The target is an IPT/TIG domain-containing protein from Deinococcaceae: MKRAIILLTLTATLAACAPTQTQTPMNVQVTPVLVQVSEATAPGGTVTVQGRHLGGPSTARIRLGATEDGRGGYLVPAANIVSWTDSKIVFTVPAGAPVGGGWLFIEVAGRQSTGLPYSVKSAQ

The starting minibinder: SNAPMTERDFRRAERFLRRQIRYFRRQERRARTRRVRRMARMFRRFFRAILELLRELMRNGEPREAREIAEILPQVARKFKRELRRAQQ

Co-folded model of the target and the binder:
């Protein structure tokens, strides 16, 4: 006597639901964007930066002379800031700024912007 | 220019930005030094951020500002390519 147990179970479930879209607000964090910086100038010279989401001077800082990843360099003192809007910053290069190449960033409420190359020229 | 950005010009700006993103991604992969790689990465991130910004401005009804930004992008791209070449030497 040899086996013949055939168990045939057929279960078909079709559940096609579109994902339910929640209506909760999504806060998309926005990176501060630097679009353009004026030409290189010497210490004491005026620099204009254009961008978006630049915050204001109470929540943001300007970094000059940084490496490509936004580290190092120095912060621009508040006394050097001429004007600051969400889309445009005007500042003067600090008197002690090292001559040479580097990177310009802003830091808005702890978030780092995109970077722009920026050189400080020698006085002459 | 003061003119608002049209949808046609916006699509053209998107294509330009995608070309810059691809260009700097290739330079990032091919970089011979860590410094050149970091520069190329930062330039790639810049054009990605500009692309997202232009989309935001068009979505939010600010097509005049979108055009103002888009008009300078070819000059910025040329400047960044010069900076990268200088660093490769």
């Amino acid at each position: 006597m040899k086996r013949a147990i055939i168990l045939l179970t057929l279960t078909a479930t079709l559940a096609a639901c579109a994902p339910t879209q929640t209506q909760t607000p999504m806060n998309v964090q926005v990176t501060p964007v630097l679009v353009q910086v004026s030409e290189a100038t010497a210490p004491g010279g005026t620099v204009t930066v254009q961008g978006r989401h630049l915050g204001g001077p109470s929540t943001a800082r300007i970094r000059l002379g940084a490496t490509e990843d936004g580290r190092g360099g120095y912060l621009v003192p508040a006394a050097n800031i001429v004007s600051w809007t969400d889309s445009k910053i005007v500042f003067t290069v600090p008197a002690g700024a090292p001559v040479g190449g580097g990177w310009l960033f802003i830091e808005v409420a702890g978030r780092q912007s995109t970077g722009l190359p920026y050189s400080v020229k020698s006085a002459q | 220019s003061n003119a608002p950005m049209t949808e046609r010009d916006f699509r053209r700006a998107e294509r330009f930005l995608r070309r810059q993103i691809r260009y700097f991604r290739r330079q990032e992969r091919r970089a011979r030094t860590r410094r050149v790689r970091r520069m190329a990465r930062m330039f790639r991130r810049f054009f990605r951020a500009i692309l997202e910004l232009l989309r935001e401005l068009m979505r939010n009804g600010e097509p005049r500002e979108a055009r103002e930004i888009a008009e300078i992008l070819p000059q910025v791209a040329r400047k960044f390519k010069r900076e990268l070449r200088r660093a490769q030497q």

All structures and binding effects here come from a prediction model, not from experiments.

## Design 1

Binder E62, in a loop, forms a salt bridge with target R52, while Q75 and K79 in helix 3 graze target Q36 and P117. What do E62->D, Q75->E and K79->R do?

Result: Computed binding goes down sharply. R79 hydrogen-bonds to the target's V37 backbone, but D62 and E75 keep no steady contact. Aspartate may be too short to reach R52.

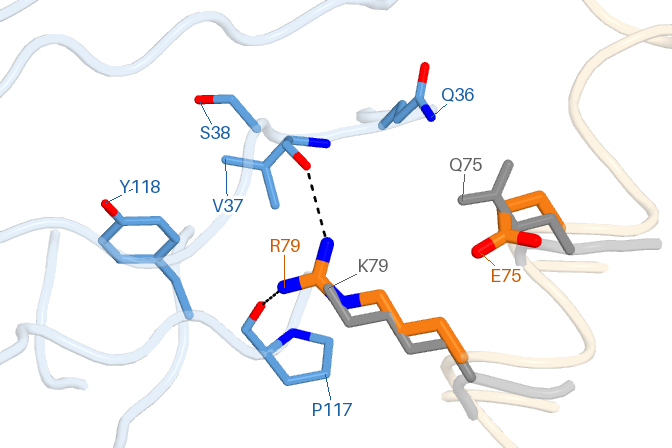
K79->R and Q75->E near target Q36, V37 and P117, with old side chains gray, new ones orange and target residues blue. Only one of the repeated predictions is pictured each time, with dashes for its possible hydrogen bonds; only those that persist from model to model count as bonds in the text.

## Design 2

Binder E56 hydrogen-bonds to target H53, L57 brushes target R52, and E83 rests on target P117. How do E56->N, L57->N and E83->K fare?

Result: The design is expected to be a much weaker binder. K83 still meets P117, but neither asparagine holds a contact. The binder shifts and loses its E62 salt bridge, which may explain the drop.

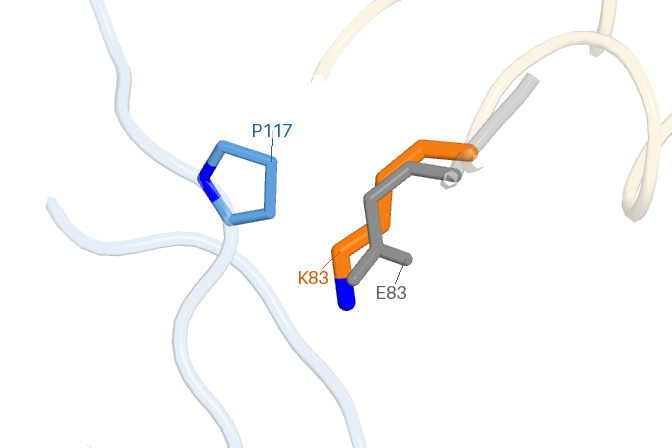
E83->K beside target P117.

## Design 3

In helix 2, R38 pairs with target E68, and F43 lies against target W103 and P117. What follows from R38->M and F43->K?

Result: The design is far less likely to bind, by the model, which cannot place it confidently. Lysine plausibly suits that nonpolar patch poorly, though a salt bridge is removed too.

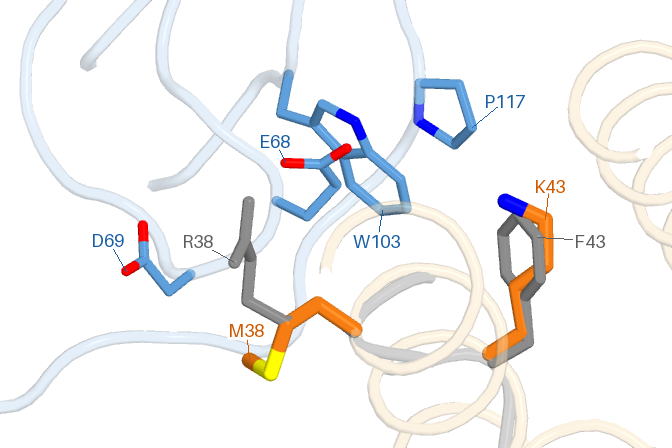
R38->M and F43->K laid onto the earlier pose, near target E68, W103 and P117.

## Design 4

Binder R35 and E65 form salt bridges with target E68 and R52 respectively, and L57 skims R52. What about R35->H, L57->W and E65->Y?

Result: The trio is predicted to destabilize the complex greatly. In a shifted pose, W57 lies against target V30 and H53, Y65 just reaches them, and H35 has no steady partner. The aromatic contacts apparently cannot replace the charge pairs.

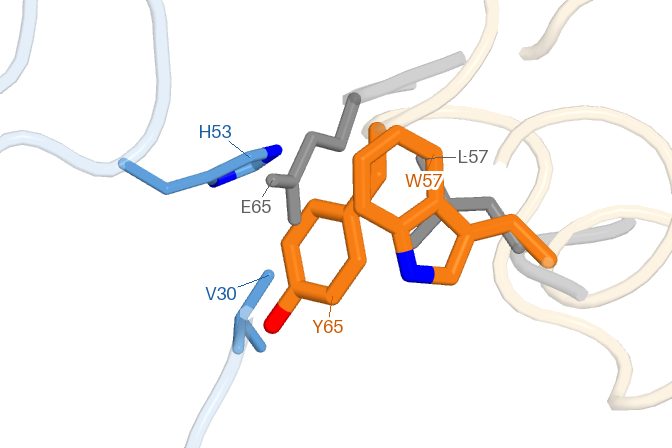
L57->W and E65->Y near target V30 and H53, with the old binder laid onto the new pose.

## Design 5

Binder M39 sits against target E68 and W103, and E62 pairs with target R52. Do M39->L and E62->V help or hurt?

Result: Computed binding goes down steeply. L39 keeps both neighbors while V62 has none, so the lost salt bridge is the likelier cause.

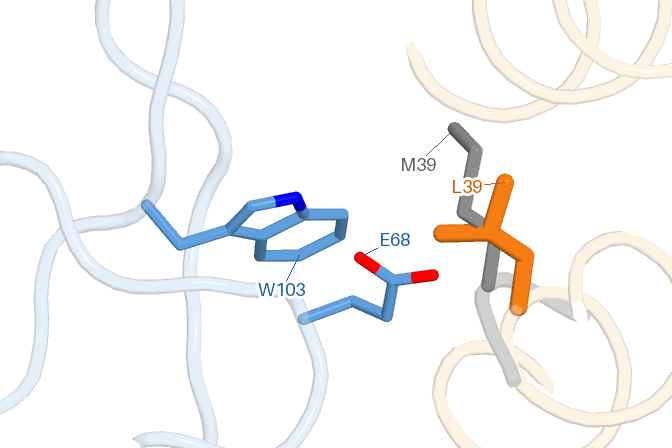
M39->L beside target E68 and W103.

## Design 6

Binder M42 contacts target W103 and F105, F46 covers target V35 and L116, and E65 pairs with target R52. What happens with M42->D, F46->L and E65->R?

Result: A much weaker binder is expected, with no reliable placement. D42 and R65 could each face a like charge, target E68 and R52 respectively, and leucine offers less surface than phenylalanine.

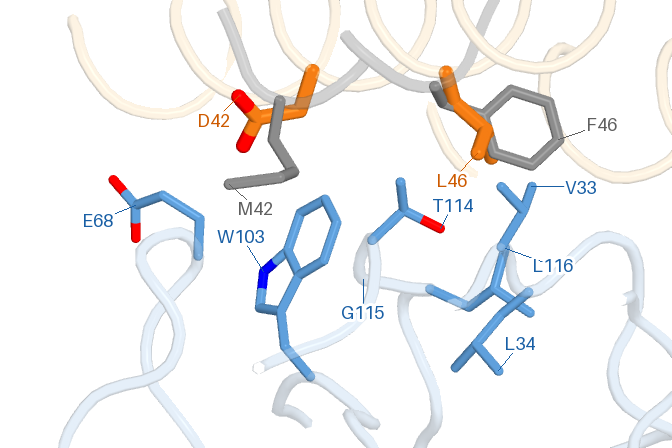
F46->L and M42->D near target L34, E68, W103 and L116.

## Design 7

Binder M42 leans on target W103 and F105, and A49 on target V33. How does the complex respond to M42->N and A49->P?

Result: The pair is predicted to stabilize the complex, making this the best design so far. N42 hydrogen-bonds to the target's E68 backbone and still touches W103, while P49 stays on V33. The new bond may outweigh the salt bridge that binder R35 loses, though neither mutation is tested alone.

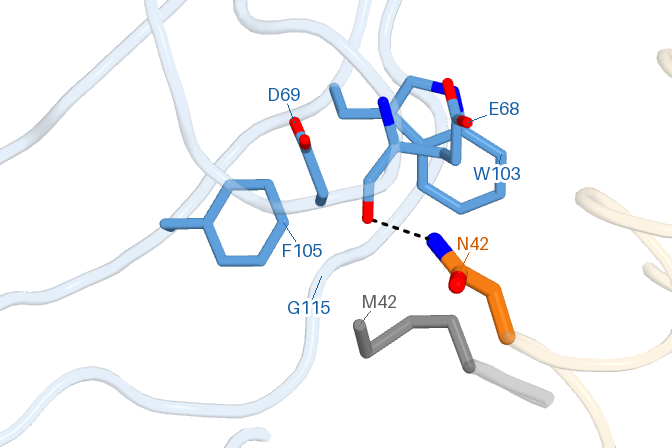
M42->N among target E68, W103 and F105.

## Design 8

With N42 and P49 carried forward, binder R38 pairs with target E68, and V76 touches target Q36. What do R38->M and V76->Q bring?

Result: Computed binding stays about level, and neither is kept. M38 still touches E68, and Q76 hydrogen-bonds to the target's V35 backbone. Either this offsets the lost salt bridge or that bridge matters little, which would point to F43->K as the problem in design 3.

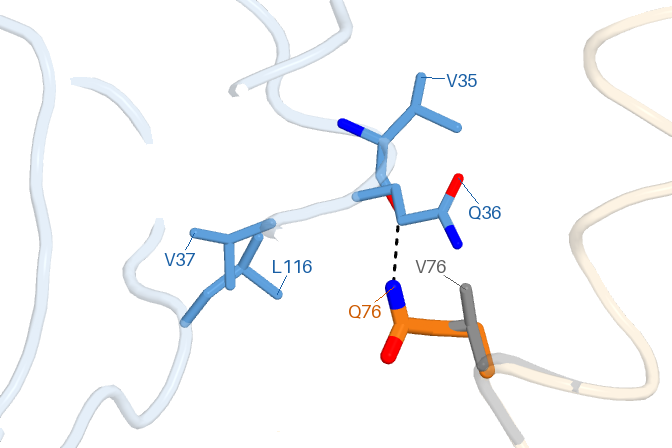
V76->Q near target V35 and Q36.

## Design 9

Binder F46 covers target L34, V35 and L116, I69 meets V35, and K79 grazes target V37 and P117. Where do F46->M, I69->M and K79->G lead?

Result: By the model, binding becomes far less likely. The pose shifts: M46 moves to target F105, T114 and G115, M69 stays on V35, and G79 loses contact. The rigid ring at 46 may have held the binder in register.

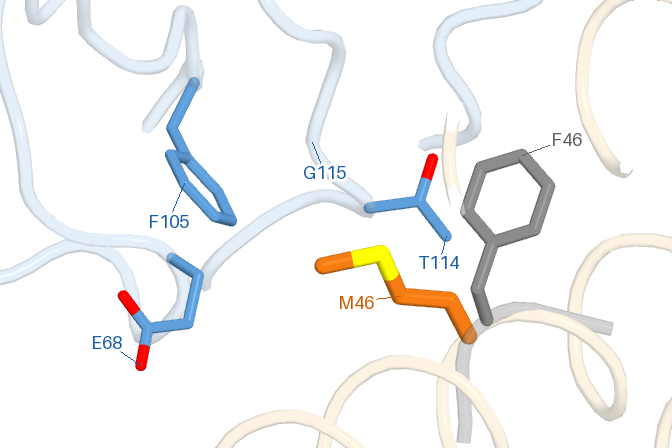
F46->M near target F105, T114 and G115, with the old binder laid onto the new pose.

## Design 10

Binder N42 bonds to the target's E68 backbone, and E65 pairs with target R52. What is the effect of N42->I and E65->D?

Result: They are predicted to destabilize the complex severely, leaving its arrangement uncertain. Isoleucine's side chain cannot hydrogen-bond, and aspartate may fall short of R52.

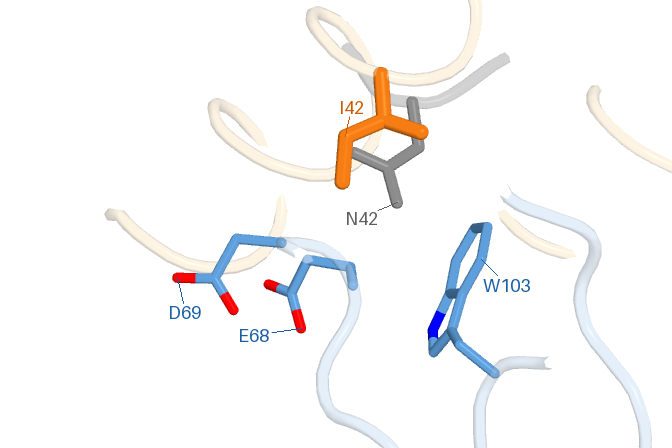
N42->I near target E68, D69 and W103.

## Design 11

Binder M39 contacts target W103, while I50 only skims target V33, L34 and V35. What comes of M39->Y and I50->W?

Result: Computed binding goes down heavily, and no trustworthy pose emerges. Tryptophan may crowd the target's strand, or tyrosine's hydroxyl may fit poorly.

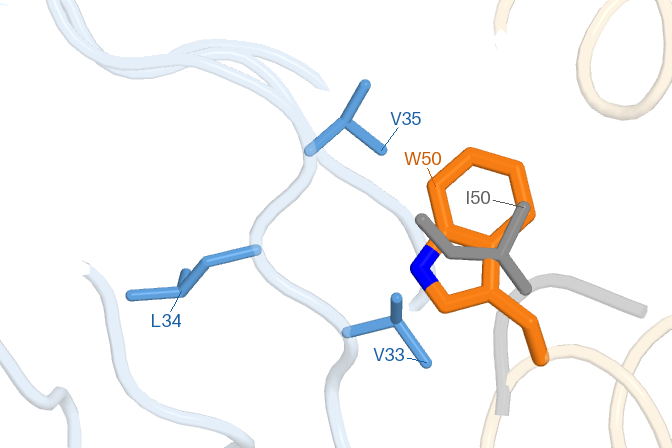
I50->W beside target V33, L34 and V35.

## Design 12

Again binder M39 meets target W103 and I50 skims the target's V33 to V35 strand, while P49 rests on V33. How about M39->F, P49->A and I50->N?

Result: This is expected to be a stronger binder and becomes the best design so far. F39 contacts target E68 and W103, A49 stays on V33, and N50 hydrogen-bonds to the target's L34 backbone. The amide may satisfy an exposed strand edge, and alanine suits a helix better than proline, but the credit cannot be divided.

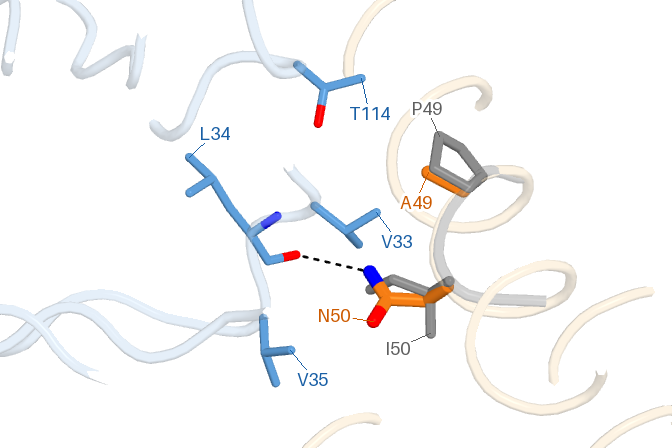
I50->N and P49->A near target V33, L34 and V35.

## Design 13

The binder now carries F39, N42, A49 and N50. Its R38 touches target E68, and R45 touches target T114. Do R38->K and R45->H matter?

Result: Computed binding is essentially unchanged, so neither is kept. Binder K38 and R41 form salt bridges with target D69, while H45 only brushes T114. Such charge pairs, probably exposed to water, seem to add little.

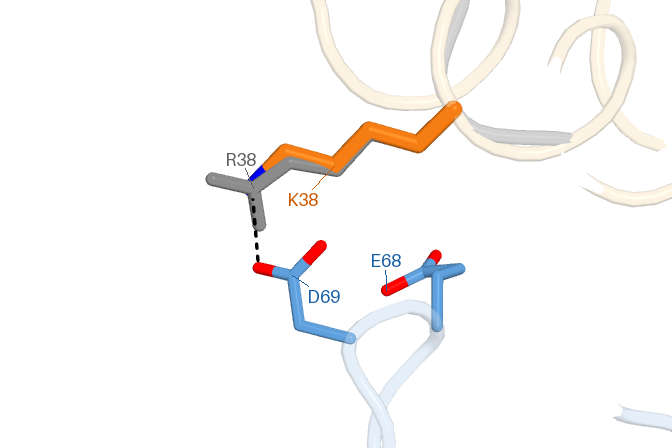
R38->K beside target E68 and D69.

## Design 14

Binder L53 lies against target V33 and R52, E62 pairs with R52, and Q75 hydrogen-bonds to target Q36. What do L53->R, E62->D and Q75->S yield?

Result: The model finds the design much less likely to bind and cannot settle its position. R53 would bring positive charge beside R52, and the other two side chains may be too short for their partners.

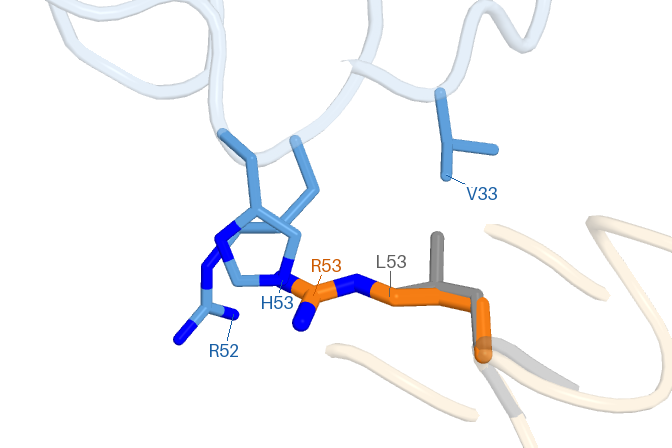
L53->R laid onto the earlier pose, near target V33, R52 and H53.

## Design 15

Binder F46 covers target V35 and L116, N50 bonds to the target's L34 backbone, and E56 bonds to target H53. What follows from F46->V, N50->S and E56->K?

Result: A far weaker binder is expected, without a dependable pose. Valine and serine probably lack the reach, and lysine cannot accept a hydrogen bond as glutamate can.

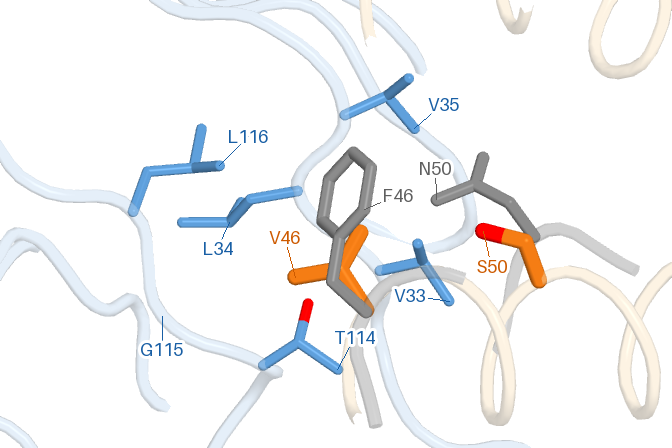
F46->V and N50->S near target L34, V35 and L116.

## Design 16

Binder F43 contacts target W103 and P117, and E62 pairs with target R52. How do F43->Y and E62->Y turn out?

Result: Computed binding goes down sharply, and the placement is uncertain. Losing the charge at 62 could suffice, so the added hydroxyl at 43 is not necessarily to blame.

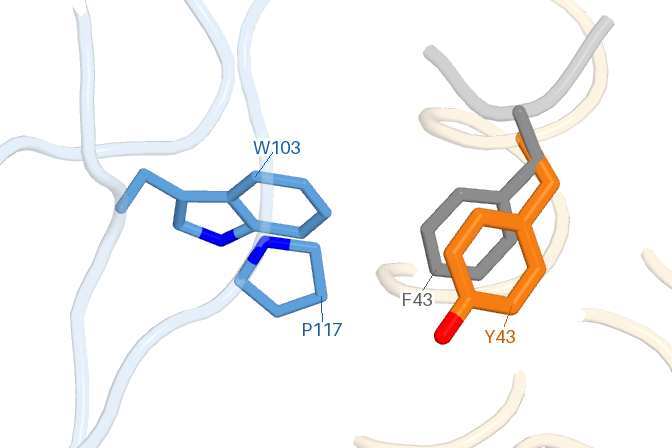
F43->Y beside target W103 and P117.

## Design 17

Binder F43 rests on target W103 and P117, and L53 on target V33 and R52. What happens with F43->W and L53->H?

Result: The pair is predicted to destabilize the complex greatly, again with no reliable pose. Tryptophan may be too large, or histidine too polar beside V33.

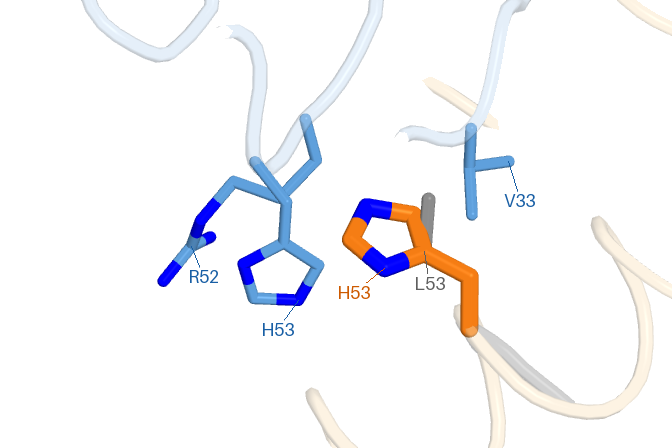
L53->H laid onto the earlier pose, near target V33, R52 and H53.

## What this target wants

Design 12 is the best overall, differing from the start by M39->F, M42->N and I50->N: SNAPMTERDFRRAERFLRRQIRYFRRQERRARTRRVRRFARNFRRFFRANLELLRELMRNGEPREAREIAEILPQVARKFKRELRRAQQ

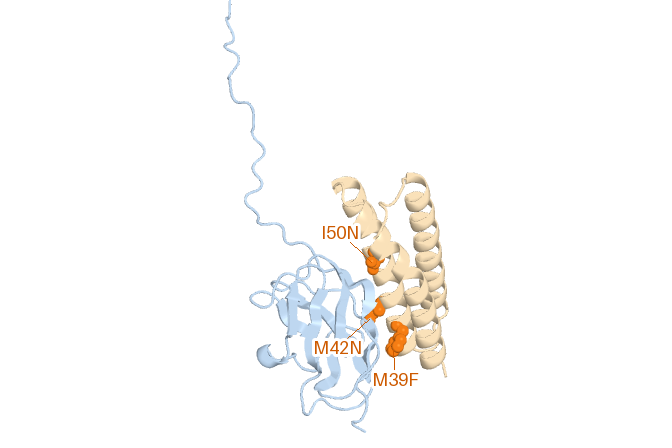
The final complex, with the target pale blue, the binder pale orange and side chains that differ from the start as orange spheres.

The predictions favor a nonpolar center: binder F39 and F43 against target W103, F46 over target V35 and L116, and A49 and L53 on target V33. From helix 3, I69 and I72 add cover on V35, and F80 on L116.

They also favor asparagines at binder positions 42 and 50, bonding to the target's backbone at E68 and L34. Glutamates at 62 and 65 pair with target R52, and another at 56 bonds to target H53. Binder positions 38 and 45 appear more tolerant.

Avoid shortening, neutralizing or reversing those glutamates, replacing F43 or F46, putting polar or charged groups at 53, and crowding position 50. Because the mutations always come in groups, each of these preferences is an inference from the predictions.